# Reading an antibody interface, one substitution at a time

The target was a CpXC domain-containing protein from Agathobacter, possibly a single domain of a longer chain. The binder was an antibody Fv, a VH domain paired with a VL domain. Nothing here was measured in a binding experiment: the structures and the effects alike were computed.

Target sequence: MIKIEKSICHCGKCGKEFEVKWDVDYVSSYERSMGEEYEYEGEDTFYCPNCDNEIQGKLSIYEYPVGCFNYEQITDVEDSFATKQSYFKEPRVAFFDL

Starting design, VH then VL: VH: EVQLQESGPSLVKPSQTLSLTCSVTGDSHPYRSYSWIRKFPGNKLEYMGYIRHLDLTPYHPSLKSRISITRDTSKNQYYLQLNSVTTEDTATYYCARFDGRYWGQGTSVTVSS VL: DIVLTQSPATLSVTPGDSVSLSCRASQSVDDYLHWYQQKSHESPRLLIKYATQRASGIPSRFSGSGSGTDFTLSINSVETEDFGMYFCQQDDSFPFTFGGGTKLEIK

Structure prediction before any mutation:
Amino acid sequence: MIKIEKSICHCGKCGKEFEVKWDVDYVSSYERSMGEEYEYEGEDTFYCPNCDNEIQGKLSIYEYPVGCFNYEQITDVEDSFATKQSYFKEPRVAFFDL
Amino acid sequence: EVQLQESGPSLVKPSQTLSLTCSVTGDSHPYRSYSWIRKFPGNKLEYMGYIRHLDLTPYHPSLKSRISITRDTSKNQYYLQLNSVTTEDTATYYCARFDGRYWGQGTSVTVSS
Amino acid sequence: DIVLTQSPATLSVTPGDSVSLSCRASQSVDDYLHWYQQKSHESPRLLIKYATQRASGIPSRFSGSGSGTDFTLSINSVETEDFGMYFCQQDDSFPFTFGGGTKLEIK
């Protein structure tokens, strides 16, 4: 099982940085030379604790080889003030059987 | 929009097997993780278990000997099987997406002779 | 198993009051503590994930705080639609467990 232990959200409205957790789940796999690459995806909404800006995005996590974090992508970032300045960084990923 | 619906018998006799189905519509990802949760008379909730993409299926220790959670990804359906039921298994049974954001309406099951 | 103890068991209030509901874990669950609302004849509704993160579509009068073993759900200015049962749930370690619930009722 994969979990995102910690991620940082930057609020484009007020500049506050705050910790968030994503809910991600398996969505697909792709066979590569070292076995399967697994893709996990989460879409979520986060409220800035300072200004209540509503910030949404989509996190994709790629596991390859099995048991190893490969890379992440964050897309579709929007916020309720349409600032285009909100973003996410530094996801920490953990893998475990239970 | 994601929708979950439980189906199955409302009455089961003691010692028989309870079988429930969770039908999922509106989710574009056929391998999502789903859970079975039940609510006993008196508002006590129990997390029975869940199923994930590698078919690893953790079960509540008190149920481990008689519970099975499986899926059919081609039908986007998730199944609960509970063997050797007793009247203590009388509850409302819910399926829910693992993240807790979508729940079925629940199905009431009575175990009675 | 991790036991979640909710208090009070029942909380009687008038609409407009602000309230706090407590959930205490028998051992640390870090921030893997979630809050649900369940009204009569309805399914549970997720309010707060990871102790503090308001779920999408949940009104800003709901907030969560705490980490480790002591957690609080706060409702600022209770509305008539808020009456019902509130449950905490942990998913730090299996089996995942629920608290016994707090009933929020009209005074």

The prefixes H: and L: mark binder residues on the heavy and light chains, and residues without a prefix belong to the target. Numbers simply count along each chain as shown.

The starting design sat across a surface with acidic, basic and aromatic features. On the heavy chain, H:Ser33 hydrogen-bonded to Asp25, H:His29 packed against Val27 and hydrogen-bonded to Glu41, and H:Tyr31 and H:His53 lay against Tyr26. H:Tyr50 and H:Arg52 packed on Met1, while H:Arg101 made salt bridges with Asp23 and Asp44. On the light chain, L:Asp31 paired with Lys21, L:Lys49 with Asp23, and L:Arg54 with Asp52. L:Gln53 covered Val20, Lys21 and Phe46, and the backbone of L:Gly57 hydrogen-bonded to Tyr47.

Each variant below was built on the best design so far and compared with it.

## The CDR2 loops of both chains

L:Tyr50→Trp, in CDR-L2, appeared to impair binding to the target severely, according to the prediction. The tyrosine had packed on Lys21. The tryptophan variant gave no reliable modelled pose, so its new contacts could not be read. Tryptophan's greater bulk may have been hard to accommodate. The substitution was not kept.

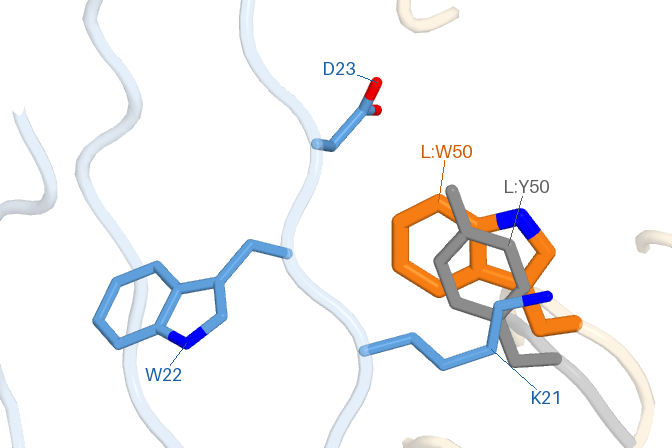
L:Tyr50→Trp near target Lys21, Trp22 and Asp23, with the old side chain in gray, the new one in orange and the target's residues in blue. The close-ups each come from a single predicted structure, whose polar contacts are dashed; the text follows the consensus of the predictions, so the two can differ.

When H:His53→Gln (CDR-H2) and L:Arg54→Met (CDR-L2) were introduced together, the complex was predicted to be much weaker. H:His53 had packed on Tyr26 and Tyr40; L:Arg54 had packed on Tyr47 and paired with Asp52. The variant's pose was too uncertain to interpret. Methionine has no charge to offer Asp52, which may have contributed, but the two effects could not be separated. Neither substitution was carried forward.

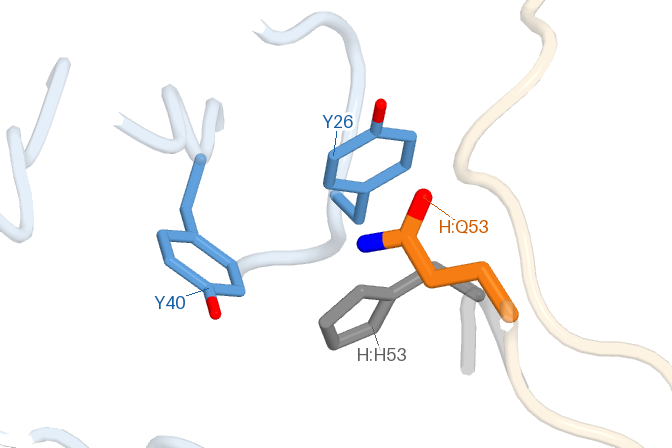
H:His53→Gln near target Tyr26 and Tyr40, with the variant laid onto the earlier design's pose.

Relative to the best design so far, H:Arg52→Ser, in CDR-H2, was predicted to disfavor complex formation strongly. The arginine had packed on Met1. No trustworthy pose emerged for the serine variant, though so small a side chain probably could not replace the arginine's contact. The arginine stayed.

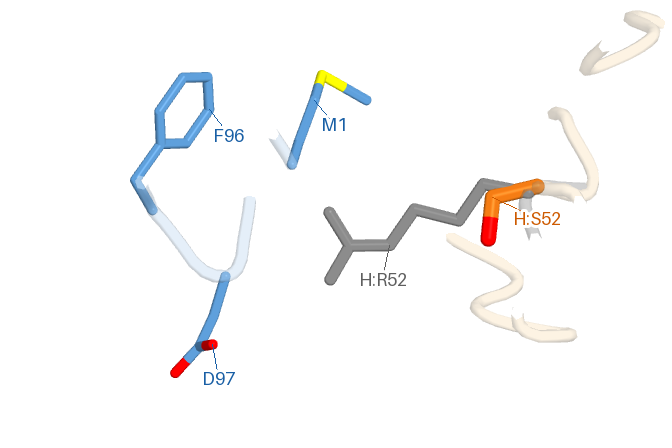
H:Arg52→Ser near target Met1, Phe96 and Asp97, with the variant laid onto the earlier design's pose.

As a result of H:Pro58→Ala (CDR-H2) and L:Thr52→Asn (CDR-L2), made together, predicted affinity increased. Neither original residue had held a steady contact with the target, and neither replacement gained one. The contacts therefore did not explain the result, nor show which substitution mattered. Both were carried forward in the new best design.

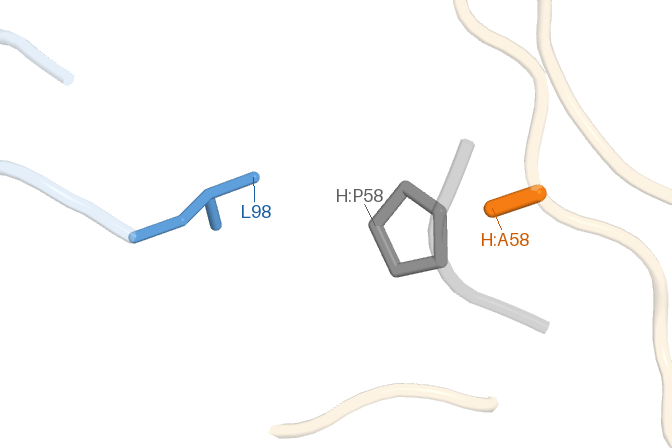
H:Pro58→Ala, with target Leu98 drawn.

## CDR-H1 and the neighboring CDR2 loops

Scoring H:His29→Pro, in CDR-H1, suggested much poorer binding to the target. The histidine had packed on Val27 and hydrogen-bonded to Glu41. The proline kept the packing but lost the hydrogen bond, and the salt bridge between L:Arg54 and Asp52 disappeared as well. Loss of a polar partner for Glu41 was a plausible part of the cause. The histidine was retained.

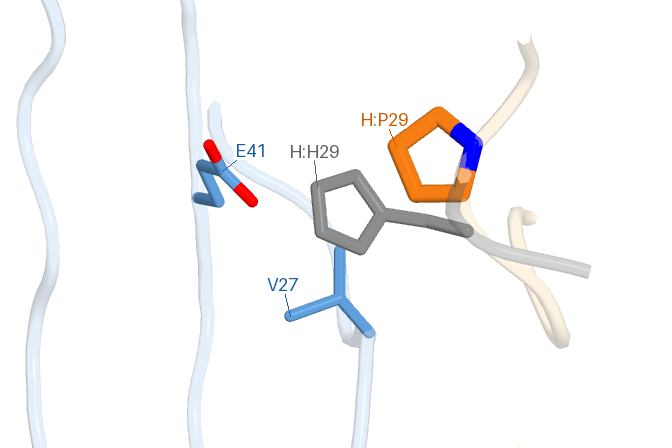
H:His29→Pro near target Val27 and Glu41.

L:Tyr50→Trp, now tested in the improved background, likely disfavored complex formation, again by a large predicted margin. The tyrosine still packed on Lys21, and the tryptophan variant again lacked a dependable pose. The repeat fitted the earlier suspicion that the larger ring system was poorly tolerated, without proving it. Tyrosine remained in the best design so far.

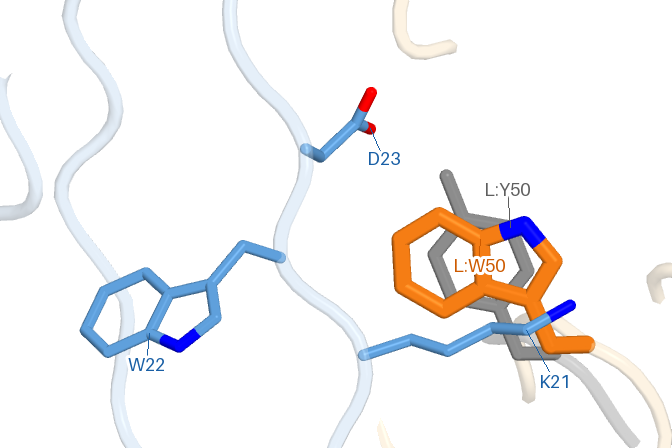
L:Tyr50→Trp near target Lys21, Trp22 and Asp23, in the updated design.

H:Arg52→Ser, also revisited in this background, appeared to impair binding to the target greatly, as modelled. The arginine now made a salt bridge with Asp25 rather than packing on Met1. Serine is uncharged and could not form that salt bridge, a likely contributor, although the variant's own pose was not reliable. The substitution was rejected.

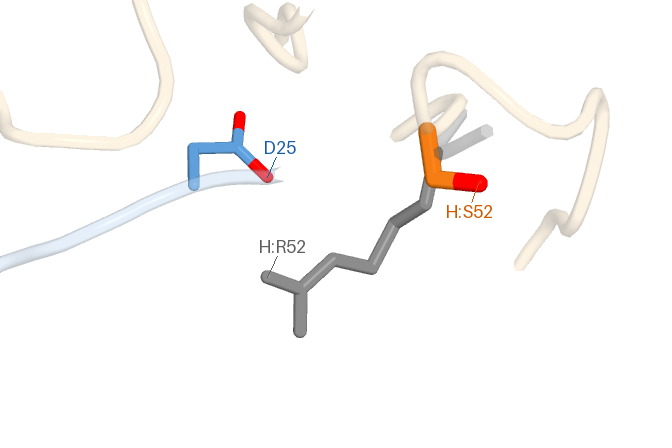
H:Arg52→Ser near target Asp25, with the variant laid onto the earlier design's pose.

When H:Ser28→Lys, in CDR-H1, was introduced, the complex was predicted to be tighter. The serine had made no steady contact, whereas the lysine came into slight contact with Glu43. Their opposite charges offered a reasonable explanation. Other contacts also shifted: H:Arg101 gained a hydrogen bond to the backbone of Glu43 but lost its salt bridge with Asp23; L:Tyr32 gained a hydrogen bond to Lys21, and L:Lys49 a salt bridge with Asp44; L:Gln53 lost its packing on Val20 and Lys21. The lysine was carried forward.

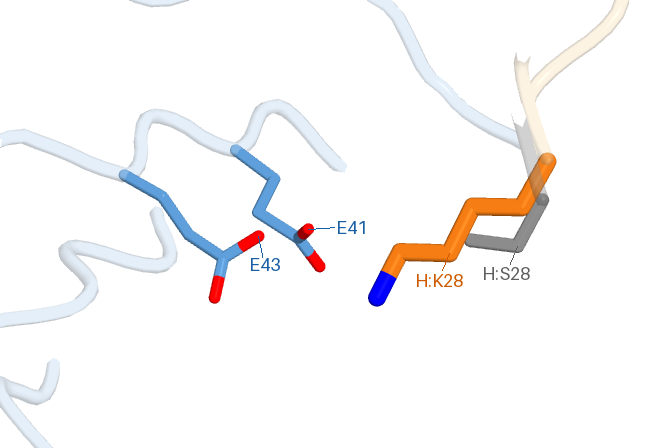
H:Ser28→Lys near target Glu41 and Glu43.

## CDR-L1, with CDR-H3 and CDR-L2

Relative to the best design so far, L:Asp31→Gln, in CDR-L1, was predicted to disfavor complex formation strongly. The aspartate had made a salt bridge with Lys6. Glutamine is polar but uncharged, so it could not preserve that interaction. With no confident view of the variant's pose, however, the size of the drop remained unexplained. The aspartate stayed.

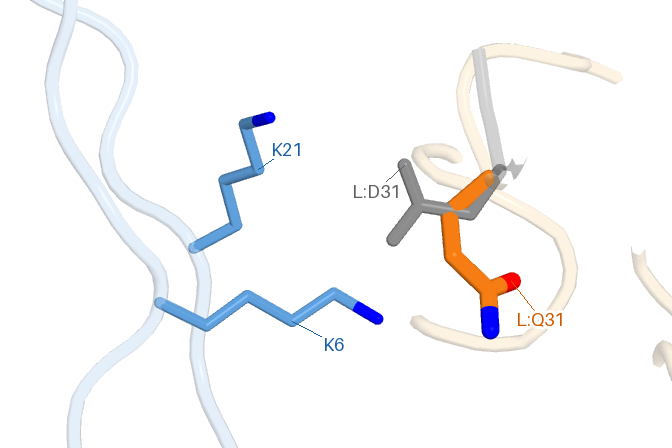
L:Asp31→Gln near target Lys6 and Lys21, with the variant laid onto the earlier design's pose.

As a result of H:Arg101→Tyr, in CDR-H3, predicted affinity decreased. The arginine had hydrogen-bonded to the backbone of Glu43 and made a salt bridge with Asp44. The tyrosine packed on Asp44 and hydrogen-bonded to it, but formed neither of the original interactions. Losing a positive charge beside acidic residues probably cost more than the new contacts returned. The arginine was kept.

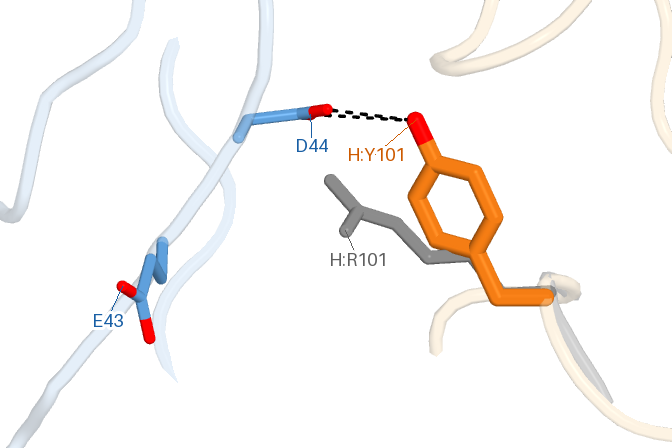
H:Arg101→Tyr near target Glu43 and Asp44.

Scoring L:Tyr32→Asp, in CDR-L1, suggested better binding to the target. The tyrosine had packed on Lys21 and hydrogen-bonded to it; the aspartate replaced both contacts with a salt bridge. Opposite charges plausibly suited this position, even though H:Arg101 lost its salt bridge with Asp44. The aspartate joined the best design so far.

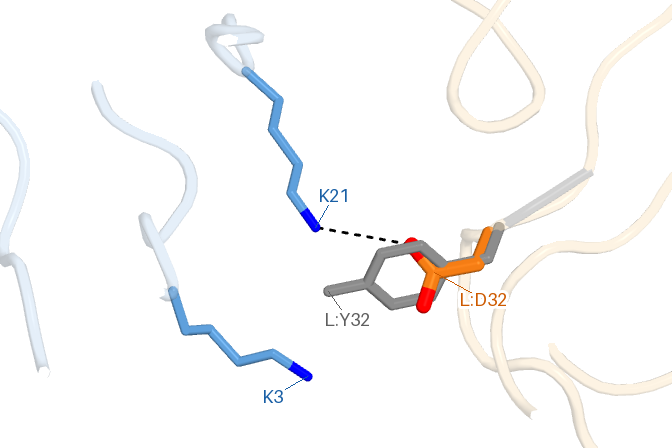
L:Tyr32→Asp near target Lys3 and Lys21.

L:Asp31→Glu (CDR-L1) together with L:Arg54→Leu (CDR-L2) likely disfavored complex formation, by a large predicted margin. Glutamate kept the salt bridge with Lys6 but not the aspartate's packing. Leucine still packed on Tyr47 but lost the salt bridge with Asp52, as expected for an uncharged side chain. L:Gln53 gained packing on Lys21, while L:Ser56 lost its hydrogen bond to Thr45. The lost charge at position 54 was a plausible factor, but the pairing prevented a firm assignment. Neither substitution was kept.

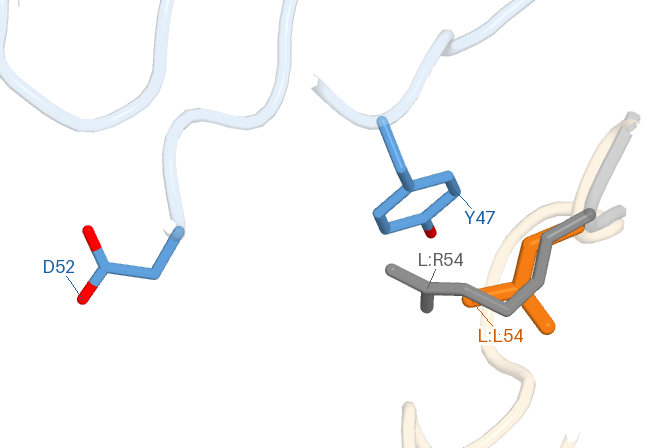
L:Arg54→Leu near target Tyr47 and Asp52.

L:Asp31→Ile (CDR-L1) with L:Ser56→Ala (CDR-L2) appeared to have almost no effect on predicted binding to the target. Isoleucine still packed on Lys6 but lost the salt bridge, and alanine packed on Thr45 in place of the serine's hydrogen bond. L:Asp32 also lost its salt bridge with Lys21. The contacts did not explain why these losses cost so little; one substitution may have offset the other. The best design was left unchanged.

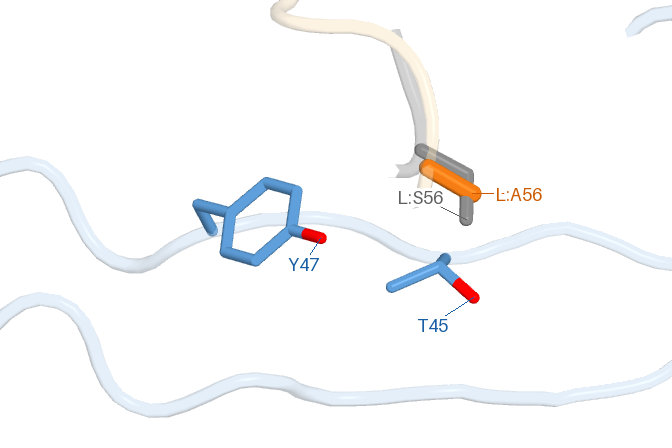
L:Ser56→Ala near target Thr45 and Tyr47.

## The aromatic strand and the light-chain edge

When H:Leu54→His, in CDR-H2, was introduced, the complex was predicted to be about as strong as before. The leucine had only grazed Tyr38. The histidine packed on Tyr26 and Tyr38 and hydrogen-bonded to Tyr38, yet these additional contacts brought no clear predicted benefit. The leucine remained.

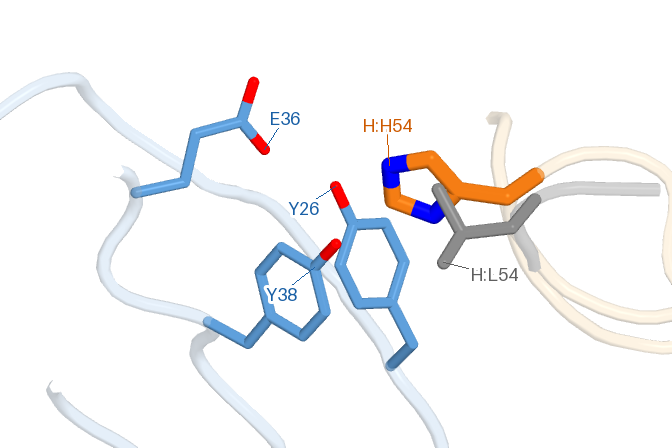
H:Leu54→His near target Tyr26, Glu36 and Tyr38.

Relative to the best design so far, L:Gln53→His, in CDR-L2, was predicted to disfavor complex formation. Histidine preserved the hydrogen bond to the backbone of Lys21 and the packing on Phe46, and added packing on Val20. The local contacts therefore did not account for the loss. Elsewhere, H:Arg101 exchanged its hydrogen bond to the Glu43 backbone for a salt bridge with Asp44, L:Lys49 lost its salt bridge with Asp44, and L:Ser56 lost its hydrogen bond to Thr45. H:Asp99 also came close to Asp23, placing like charges together, which may have hurt. Glutamine was retained.

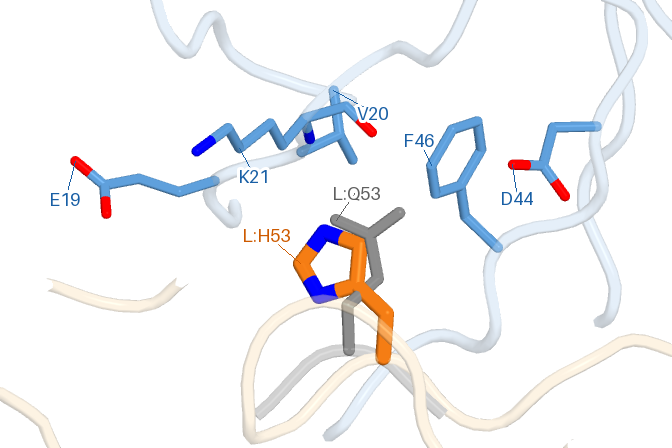
L:Gln53→His near target Glu19, Val20, Lys21, Asp44 and Phe46.

As a result of H:Tyr31→Leu and H:Arg32→His, both in CDR-H1, predicted affinity roughly held. Leucine still packed on Tyr26, as the tyrosine had. H:Arg32 had touched Asp25, Tyr26 and Glu41 only lightly, and its histidine replacement packed on Asp25. Preserved nonpolar contact with Tyr26 may have helped maintain the balance, but the pair could not reveal either substitution's separate effect. Neither was carried forward.

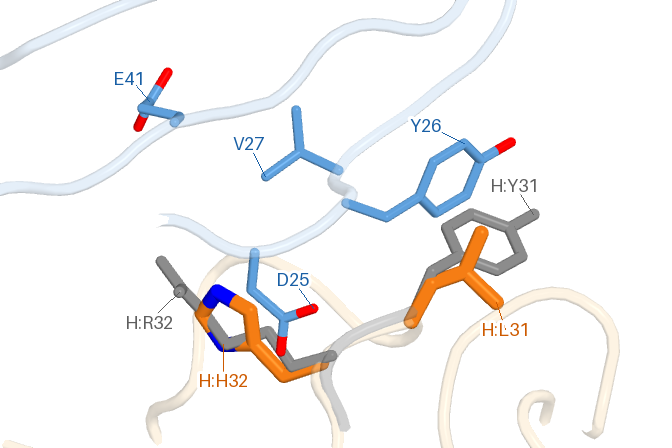
H:Tyr31→Leu and H:Arg32→His near target Asp25, Tyr26, Val27 and Glu41.

Scoring H:Arg52→His, in CDR-H2, suggested poorer binding to the target. The arginine's salt bridge with Asp25 gave way to histidine packing on Met1. H:Arg101 regained a salt bridge with Asp44, but this apparently did not compensate. Histidine is a less dependable positive charge than arginine, which could explain the loss. The arginine stayed.

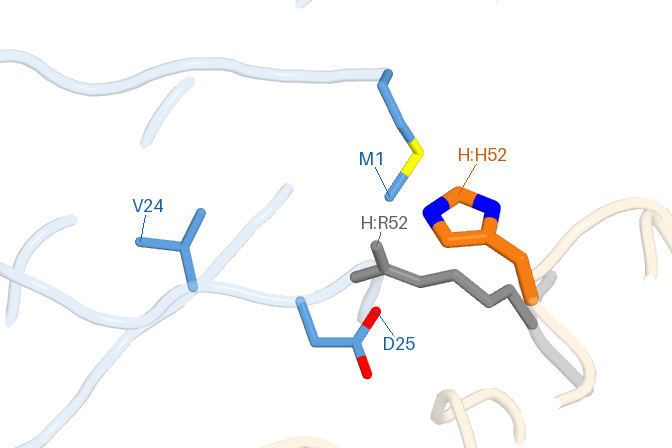
H:Arg52→His near target Met1, Val24 and Asp25.

## The assembled interface

The overall best design carried H:Pro58→Ala, L:Thr52→Asn, H:Ser28→Lys and L:Tyr32→Asp. Its predicted binding was far better than that of the starting design, and its modelled interface was confident. In that model, H:Lys28 made a salt bridge with Glu43 and L:Asp32 made one with Lys21.

Best design, VH then VL: VH: EVQLQESGPSLVKPSQTLSLTCSVTGDKHPYRSYSWIRKFPGNKLEYMGYIRHLDLTAYHPSLKSRISITRDTSKNQYYLQLNSVTTEDTATYYCARFDGRYWGQGTSVTVSS VL: DIVLTQSPATLSVTPGDSVSLSCRASQSVDDDLHWYQQKSHESPRLLIKYANQRASGIPSRFSGSGSGTDFTLSINSVETEDFGMYFCQQDDSFPFTFGGGTKLEIK

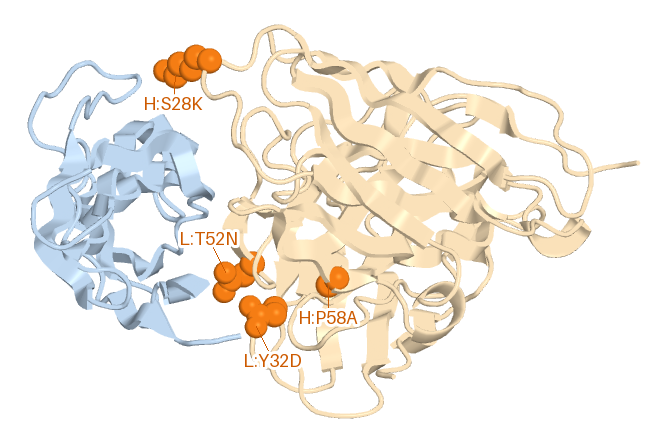
The whole final complex, with the target in pale blue, the binder in pale orange and the side chains that differ from the start as orange spheres.

## What this target wants from a binder

The predictions favored charges that complement the target's. Positive side chains suited its acidic residues: lysine at H:28 near Glu43, and arginine at H:52 near Asp25 and at H:101 near Glu43 and Asp44. Serine and histidine both fared worse than arginine at H:52, as did tyrosine at H:101. Aspartate at L:32 suited Lys21.

Other positions called for a particular shape or polarity. Histidine at H:29 was favored over proline, tyrosine at L:50 over the bulkier tryptophan, and glutamine at L:53 over histidine, though the last preference was not explained locally.

Some lessons stayed provisional. Arginine at L:54 looked valuable beside Asp52, but it was replaced only in pairs. H:His53 was likewise tested only in a pair. At L:31, glutamine alone did badly, yet isoleucine was tolerated alongside L:Ser56→Ala, so a negative charge there was not clearly essential. H:54 tolerated histidine, and H:31 and H:32 tolerated their joint replacement. The helpful pair at H:58 and L:52 made no steady target contact, so its benefit remained unexplained.

The predictions advised against removing positive charge at H:52 or H:101, enlarging L:50, or bringing acidic binder residues close to Asp23. They also cautioned against counting contacts alone: new ones did not reliably bring better predicted binding.